Antibody mutations against a DUF6471 domain

This site poses a problem of matching charges and hydrogen bonds. Its helices and loops are rich in charged and polar groups, with few hydrophobic side chains, so a binder must replace the water it displaces with suitable partners. The target is a DUF6471 domain-containing protein from Alphaproteobacteria, and the binder is an antibody Fv. All structures and outcomes here are computed predictions, not measurements.

Target: MSDVDAMYQTRAKNILKAELKRRGLTYRELAERLTNLGSPESERNLTNKISRGSFTTAFFIMCMDAIGAKDVQLA

Starting antibody: VH: QVQLQQSAAELARPGASVKMSCKASGYTPYVQKDHWVKQRPGQGLEWIGYIITRYDYTEYNQNFKDKTTLTADKSSSTAYMQLNSLTSEDSAVYYCARLFPGKDGDYWGQGTLVTVSA VL: DIVLTQSPASLAVSLGQRATISCRASESVIKKDYQAMNWFQQTPGQPPKLLIYGASTLASGVPARFSGSGSGTDFSLNIHPMEEDDTAMYFCQQGKKSPVTFGGGTKLEIK

Folding the sequences together gives this model.
């Protein structure tokens, strides 16, 4: 894994965390909403997946749907 | 807080079709599944399927695949279920519901009674 | 399909005593460290109401006399102390695997 890959994984993590923080949502609440959408998730596994920042685009989009985000600012 | 309001009771003859509605009121900013559940008198609950209204995405219990059609009107926050080729076995209360909630709790409509009689 | 077998089908419990309802799944309902097993109460003429989610987590607004336990395939709902308002049908439900399935129900009465 390159240093640039690690930098973008950190960016992905921070973008997702910022969207949660904007809405005052905990990882516990996100895990419950993902489970409700049909993607079962424990708080522990969710925390680890977000922390790595290597989650798929599909997972990211599902998280955005689960929290009600329709757009995301990258810059 | 979400409320699910279902359409009025239906009386139908065998072989006909009925279409019922489930309208969500109250605001939820996030995507949810609108589930449909059948309950015959004095019986248990059977899951029919769900629709994700935002995407018109459906999943059906195979036992209901040929019996039911789930649709939605995103602009009115309304989900619909059509029952086709009615028989007496279709006489039941049909609920719409938002299942598998976290701490926010589940939400159920009041039910739509369908009675199929000759 | 995951078949949920509830027992007993009917149960009469004296006021203040303990009611125990069992639910057995035909296969494990664990997915990614959580127990996809829920319990619902249904009084006559009403829609179901969630009591317990994730096998043991009490839903908001549900009295503490309700509790859930178990894991994997064997689950229990406990009501202690039994009160008059608890006369209802009780259903377990699994959300691990499509189709979503419910137990056959347990009718709980005061006696």
């Amino acid at each position: 894994m390159s240093d640039v890959d690690a930098m973008y994984q950190t960016r992905a993590k921070n973008i997702l965390k910022a969207e949660l923080k904007r809405r005052g949502l905990t990882y516990r609440e996100l895990a419950e909403r993902l489970t409700n959408l049909g993607s079962p998730e424990s708080e522990r596994n969710l925390t680890n997946k977000i922390s790595r920042g290597s989650f798929t685009t599909a997972f990211f989009i599902m998280c955005m749907d689960a929290i009600g985000a329709k757009d995301v600012q990258l810059a | 807080q979400v409320q699910l309001q279902q359409s009025a009771a239906e009386l139908a003859r065998p072989g006909a079709s009925v279409k019922m509605s489930c309208k969500a009121s109250g605001y939820t900013p996030y995507v949810q599944k609108d589930h449909w559940v059948k309950q015959r008198p004095g019986q248990g609950l059977e899951w029919i399927g769900y629709i994700i209204t935002r995407y018109d995405y459906t999943e059906y219990n195979q036992n209901f695949k040929d019996k039911t059609t789930l649709t939605a009107d995103k602009s009115s926050s309304t989900a619909y279920m059509q029952l086709n080729s009615l028989t007496s076995e279709d006489s039941a209360v049909y609920y719409c519901a938002r299942l598998f909630p976290g701490k926010d709790g589940d939400y159920w409509g009041q039910g739509t009674l369908v009675t199929v009689s000759a | 399909d995951i078949v949920l077998t509830q027992s007993p089908a009917s149960l009469a419990v004296s006021l203040g005593q303990r009611a125990t309802i069992s639910c057995r799944a035909s296969e494990s309902v664990i997915k990614k460290d959580y127990q996809a097993m829920n319990w619902f109460q249904q009084t006559p003429g009403q829609p179901p109401k969630l009591l317990i989610y994730g096998a043991s987590t009490l839903a908001s607004g549900v009295p503490a006399r309700f509790s859930g336990s178990g894991s994997g395939t064997d689950f229990s709902l406990n009501i202690h102390p039994m009160e008059e308002d608890d006369t209802a049908m009780y259903f377990c439900q699994q959300g691990k695997k499509s189709p979503v399935t419910f137990g056959g129900g347990t009718k709980l009465e005061i006696k």

Numbering is sequential along each chain. Each candidate is made from, and compared with, the best design so far, called the parent.

1. Heavy-chain P101M changes a CDR-H3 proline that grazes target Asn36, and light-chain A36V changes a CDR-L1 alanine with no stable contact. Predicted affinity is higher, and this becomes the parent. Met101 brushes target Glu32, Thr35 and Asn36, while Val36 rests against target Pro40. Extra nonpolar contact may explain the gain, though neither mutation is isolated.

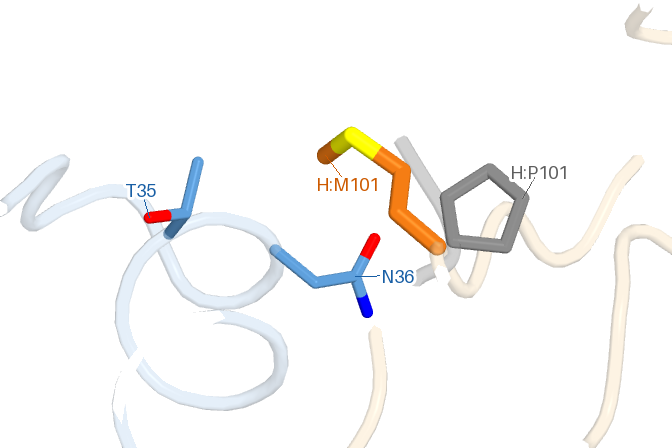
Heavy-chain P101M beside target Thr35 and Asn36, with the old side chain gray, the new one orange and target residues blue. In every panel, a dashed line is a polar contact in that particular model; the discussion ignores those that don't recur across predictions.

2. Heavy-chain Y30P replaces a CDR-H1 ring lying against target Arg33, Ala66 and Ile67. Heavy-chain Y55W replaces a CDR-H2 tyrosine hydrogen-bonded to target Asp65. The pair is predicted to be severely damaging, and the parent stays. The antibody cannot be placed reliably, but losing both a broad packing surface and a hydroxyl donor is a plausible cause.

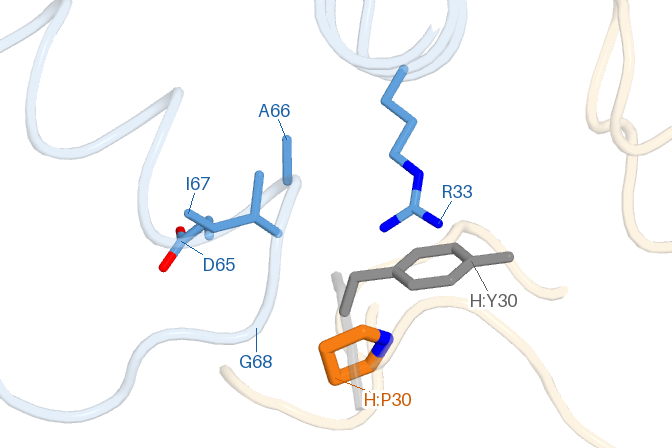
Heavy-chain Y30P with target Arg33, Asp65, Ala66, Ile67 and Gly68.

3. Heavy-chain Y55R changes that same partner of target Asp65, while light-chain D33N changes an aspartate that only skims target Ser42 and Asn45. The combination is predicted to be advantageous and is carried forward. Arg55 forms a salt bridge with Asp65, and Asn33 packs and hydrogen-bonds with Asn45. Either polar match could outweigh the packing that heavy-chain Phe100 loses at target Asn36.

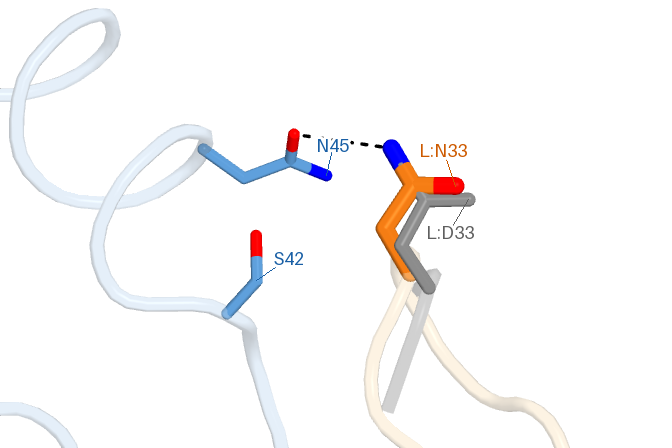
Light-chain D33N with target Ser42 and Asn45.

4. Heavy-chain I52H alters a residue without a steady contact, and light-chain N33F replaces the amide bonded to target Asn45. Predicted affinity is much lower, so both are dropped. No dependable pose emerges. Phenylalanine cannot make the amide's hydrogen bond, although the histidine may also contribute.

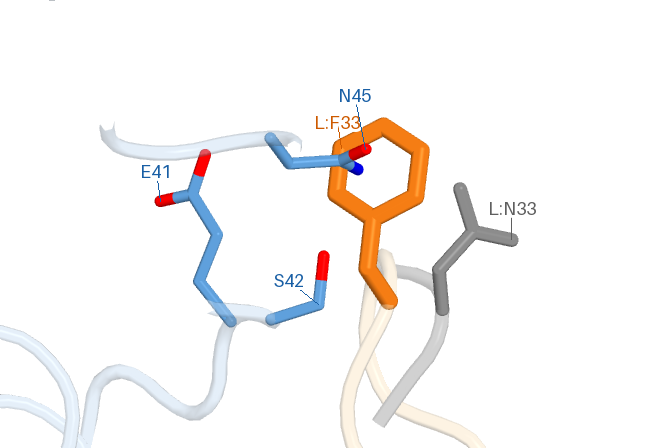
Light-chain N33F laid onto the parent's pose, with target Glu41, Ser42 and Asn45.

5. Heavy-chain V31I enlarges a valine that touches target Leu37 and shares a backbone hydrogen bond with target Asp65. Heavy-chain K103Y removes a salt bridge to target Glu29. This candidate is predicted to be strongly damaging and is set aside. Ile31 keeps the valine's contacts, whereas Tyr103 offers only a backbone-mediated hydrogen bond to target Glu32. Heavy-chain Met101 also loses packing, so suspicion falls on the missing charge pair and a disturbed CDR-H3.

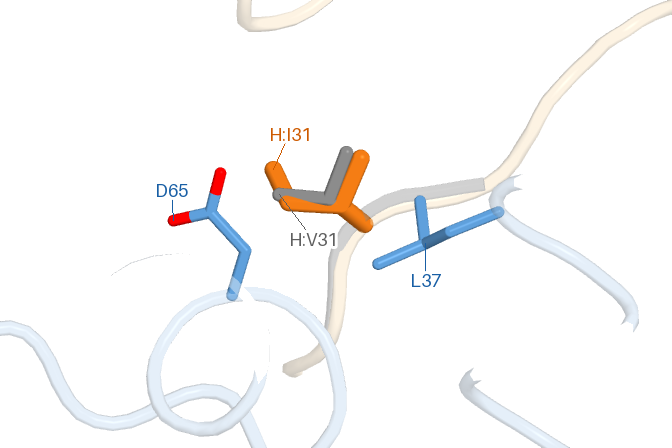
Heavy-chain V31I with target Leu37 and Asp65.

6. Heavy-chain Y30P again removes the ring from target Arg33, Ala66 and Ile67. It comes with heavy-chain L99F, at a leucine with a backbone hydrogen bond to target Asn36. The parent is retained, because predicted affinity falls steeply. Pro30 reaches only target Ile67 and Gly68, Phe99 scarcely meets Asn36, and heavy-chain Val31 loses its backbone bond. Proline may distort CDR-H1, and new hydrogen bonds elsewhere apparently do not compensate.

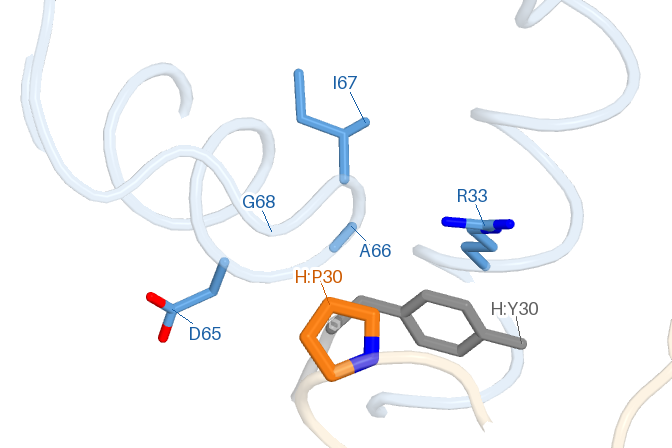
Heavy-chain Y30P with target Arg33 and Asp65 through Gly68.

7. Heavy-chain P29Q changes a proline in glancing contact with target Gly68, and light-chain Y34V shortens a residue resting on target Thr35 and Glu41. Predicted affinity is lower, and neither is kept. Gln29 remains peripheral. Val34 contacts target Pro40, Glu41 and Ser42 but misses Thr35, while CDR-H3 contacts rearrange. The tyrosine's reach across helix and loop may matter.

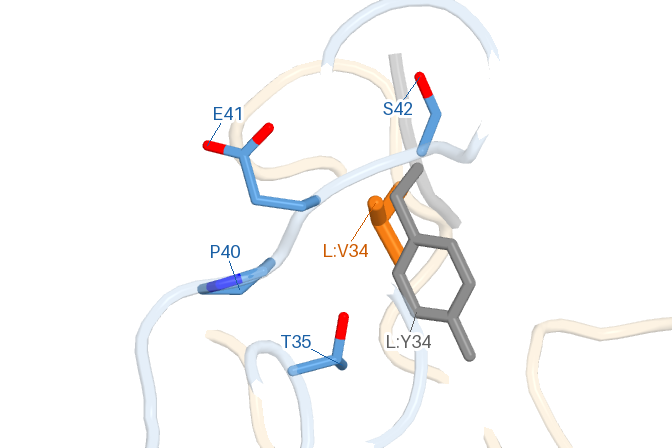
Light-chain Y34V with target Thr35, Pro40, Glu41 and Ser42.

8. Heavy-chain K103R swaps the lysine paired with target Glu29, while light-chain Y34K replaces the ring on target Thr35 and Glu41. Together they are predicted to be highly damaging and are discarded. Arg103 keeps the charge but loses the salt bridge, and Lys34 makes only faint contacts. A positive charge near a glutamate seems insufficient without the geometry to engage it.

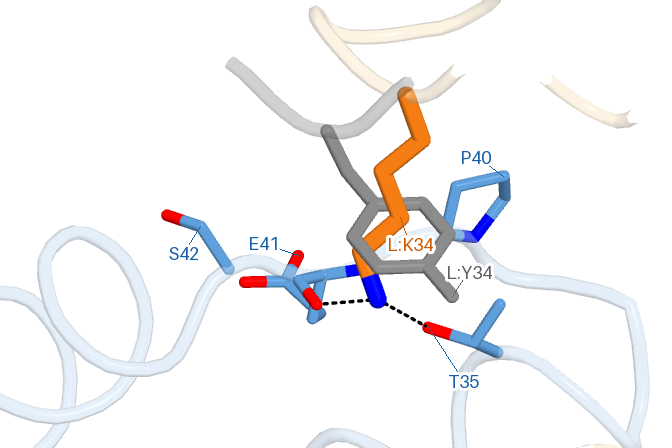
Light-chain Y34K with target Thr35, Pro40, Glu41 and Ser42.

9. Heavy-chain G102L adds bulk to a glycine that brushes target Glu32, and light-chain Y34A strips the ring from target Thr35 and Glu41. Predicted affinity is far lower, leaving the parent in place. The pose is too uncertain to interpret. Lost aromatic packing would fit the other Tyr34 replacements, but leucine could also strain CDR-H3.

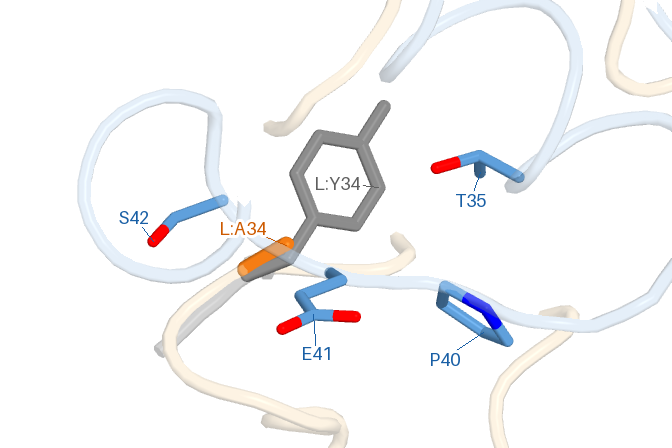
Light-chain Y34A laid onto the parent's pose, with target Thr35, Pro40, Glu41 and Ser42.

10. Heavy-chain L99D puts a charge at the position with a backbone bond to target Asn36, and light-chain N33L replaces the partner of target Asn45. The change is predicted to be very damaging and goes no further. No credible complex is modelled. Leucine, like phenylalanine, lacks the amide's hydrogen-bonding groups, and Asp99 may be costly to shield from water.

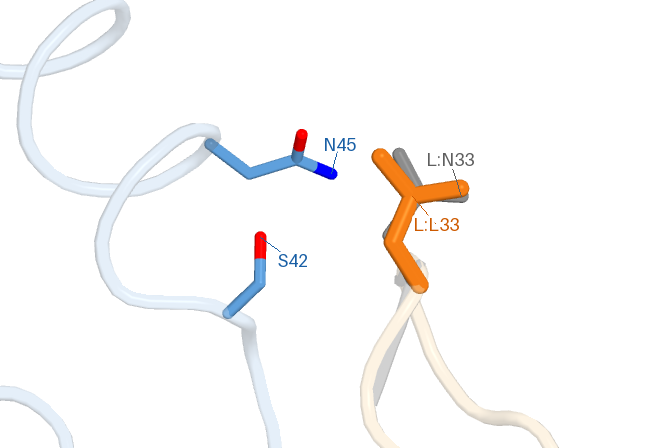
Light-chain N33L laid onto the parent's pose, with target Ser42 and Asn45.

11. Heavy-chain P29D and F100G replace residues that lightly touch target Gly68 and Asn36, respectively. Predicted affinity is higher, making this the new parent. Asp29 skims target Ile67 and Gly68, and Gly100 remains marginal at Asn36. These contacts do not explain the gain, though added loop flexibility might.

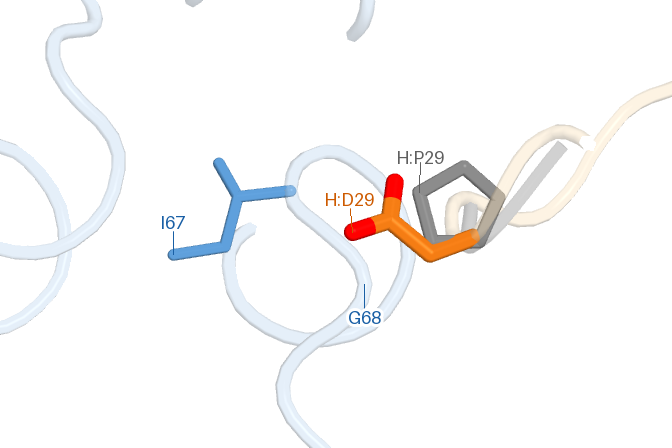
Heavy-chain P29D with target Ile67 and Gly68.

12. Heavy-chain K33V replaces a lysine that packs against target Leu37 and hydrogen-bonds to its backbone. Light-chain K31D reverses the charge of a residue lying on target Pro40. The pair is predicted to be severely damaging and is not adopted. Both positions still pack, but valine loses the hydrogen bond, and light-chain Lys32 loses its backbone bond to target Ser42. Packing alone appears insufficient.

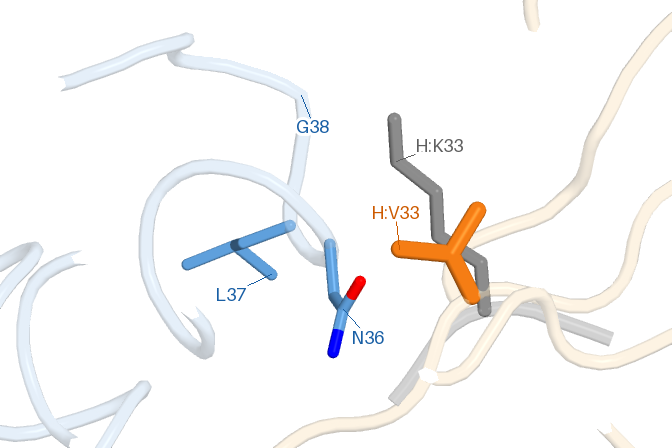
Heavy-chain K33V with target Asn36, Leu37 and Gly38.

13. Heavy-chain L99N changes a leucine now only grazing target Asn36. Light-chain K32R changes a lysine that rests on target Glu41, makes backbone bonds with target Ser42 and Asn45, and sits near the like charge of target Lys49. Predicted affinity is lower, so the parent stands. Arg32 gains a salt bridge to Glu41 and hydrogen bonds to target Ser39 and Pro40, but loses the Ser42 bond. Asn99 stays marginal. That lost bond or the leucine's replacement may outweigh the gains.

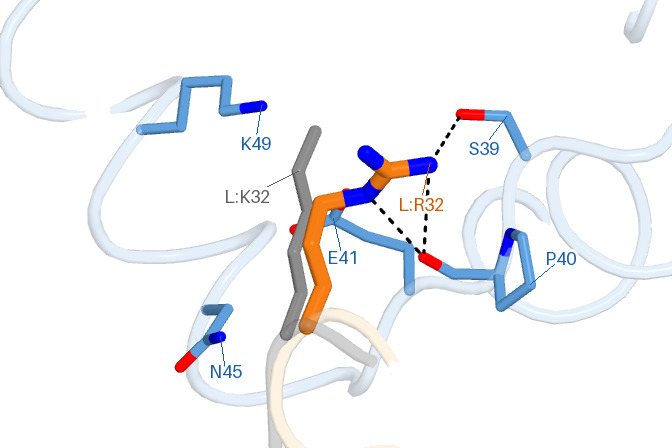
Light-chain K32R with target Ser39, Pro40, Glu41, Asn45 and Lys49.

14. Heavy-chain V31N makes the valine against target Leu37 and Asp65 polar, while heavy-chain D56G changes a residue with no lasting contact. Predicted affinity drops sharply, and both are left behind. Asn31 adds a hydrogen bond to Asp65 but leaves Leu37, and light-chain Lys32 loses its backbone bonds. The polar gain probably cannot repay the lost hydrophobic contact and shifted CDR-L1.

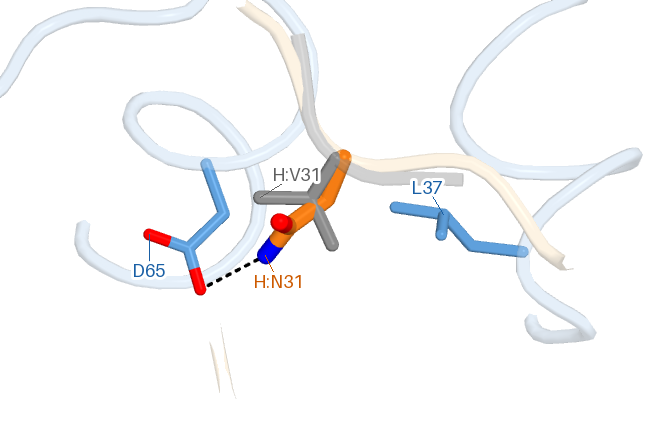
Heavy-chain V31N with target Leu37 and Asp65.

15. Heavy-chain L99F enlarges the leucine near target Asn36, and heavy-chain D104L replaces an aspartate salt-bridged to target Arg33. This is predicted to be strongly damaging, and the parent remains. Phe99 makes a backbone bond to Asn36 and Leu104 packs against both target residues, but light-chain Lys32 again loses its backbone bonds. The broken charge pair is a likely cost, although Phe99 also accompanied the loss in candidate 6.

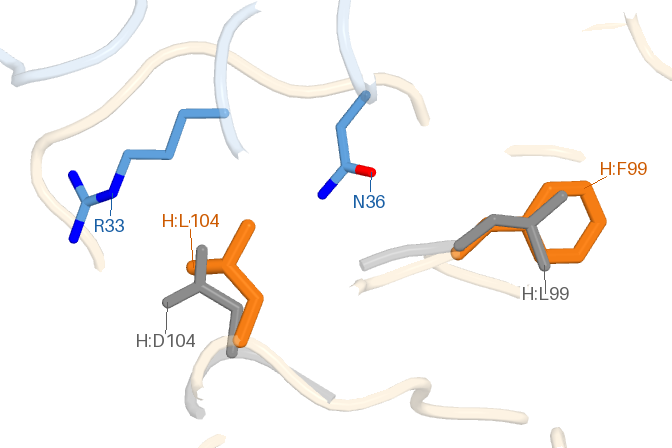
Heavy-chain D104L and L99F with target Arg33 and Asn36.

Candidate 11 is the best overall, carrying heavy-chain P29D, Y55R, F100G and P101M with light-chain D33N and A36V. Its predicted affinity is much higher than the starting antibody's, and its modelled interface is moderately confident.

Final antibody: VH: QVQLQQSAAELARPGASVKMSCKASGYTDYVQKDHWVKQRPGQGLEWIGYIITRRDYTEYNQNFKDKTTLTADKSSSTAYMQLNSLTSEDSAVYYCARLGMGKDGDYWGQGTLVTVSA VL: DIVLTQSPASLAVSLGQRATISCRASESVIKKNYQVMNWFQQTPGQPPKLLIYGASTLASGVPARFSGSGSGTDFSLNIHPMEEDDTAMYFCQQGKKSPVTFGGGTKLEIK

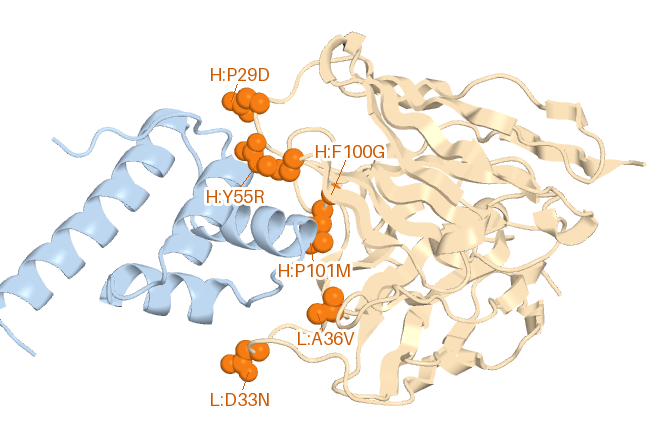
The final complex, with the target pale blue, the antibody pale orange and side chains that differ from the start as orange spheres.

Because mutations came in pairs, single-position preferences remain inferences. On the heavy chain, the predictions favor complementary charges: Arg55 for target Asp65, Lys103 for target Glu29 and Asp104 for target Arg33. They also favor aromatic Tyr30 over target Ala66 and Ile67, nonpolar Val31 and hydrogen-bonding Lys33 at target Leu37, and flexible Met101 along target Glu32, Thr35 and Asn36.

On the light chain, they favor the Asn33 amide at target Asn45, the Tyr34 ring across target Thr35 and Glu41, Val36 and Lys31 against target Pro40, and Lys32 with its backbone bonds intact. They disfavor proline at heavy-chain position 30, replacing heavy-chain Leu99, and trading established salt bridges or hydrogen bonds for hydrophobic bulk.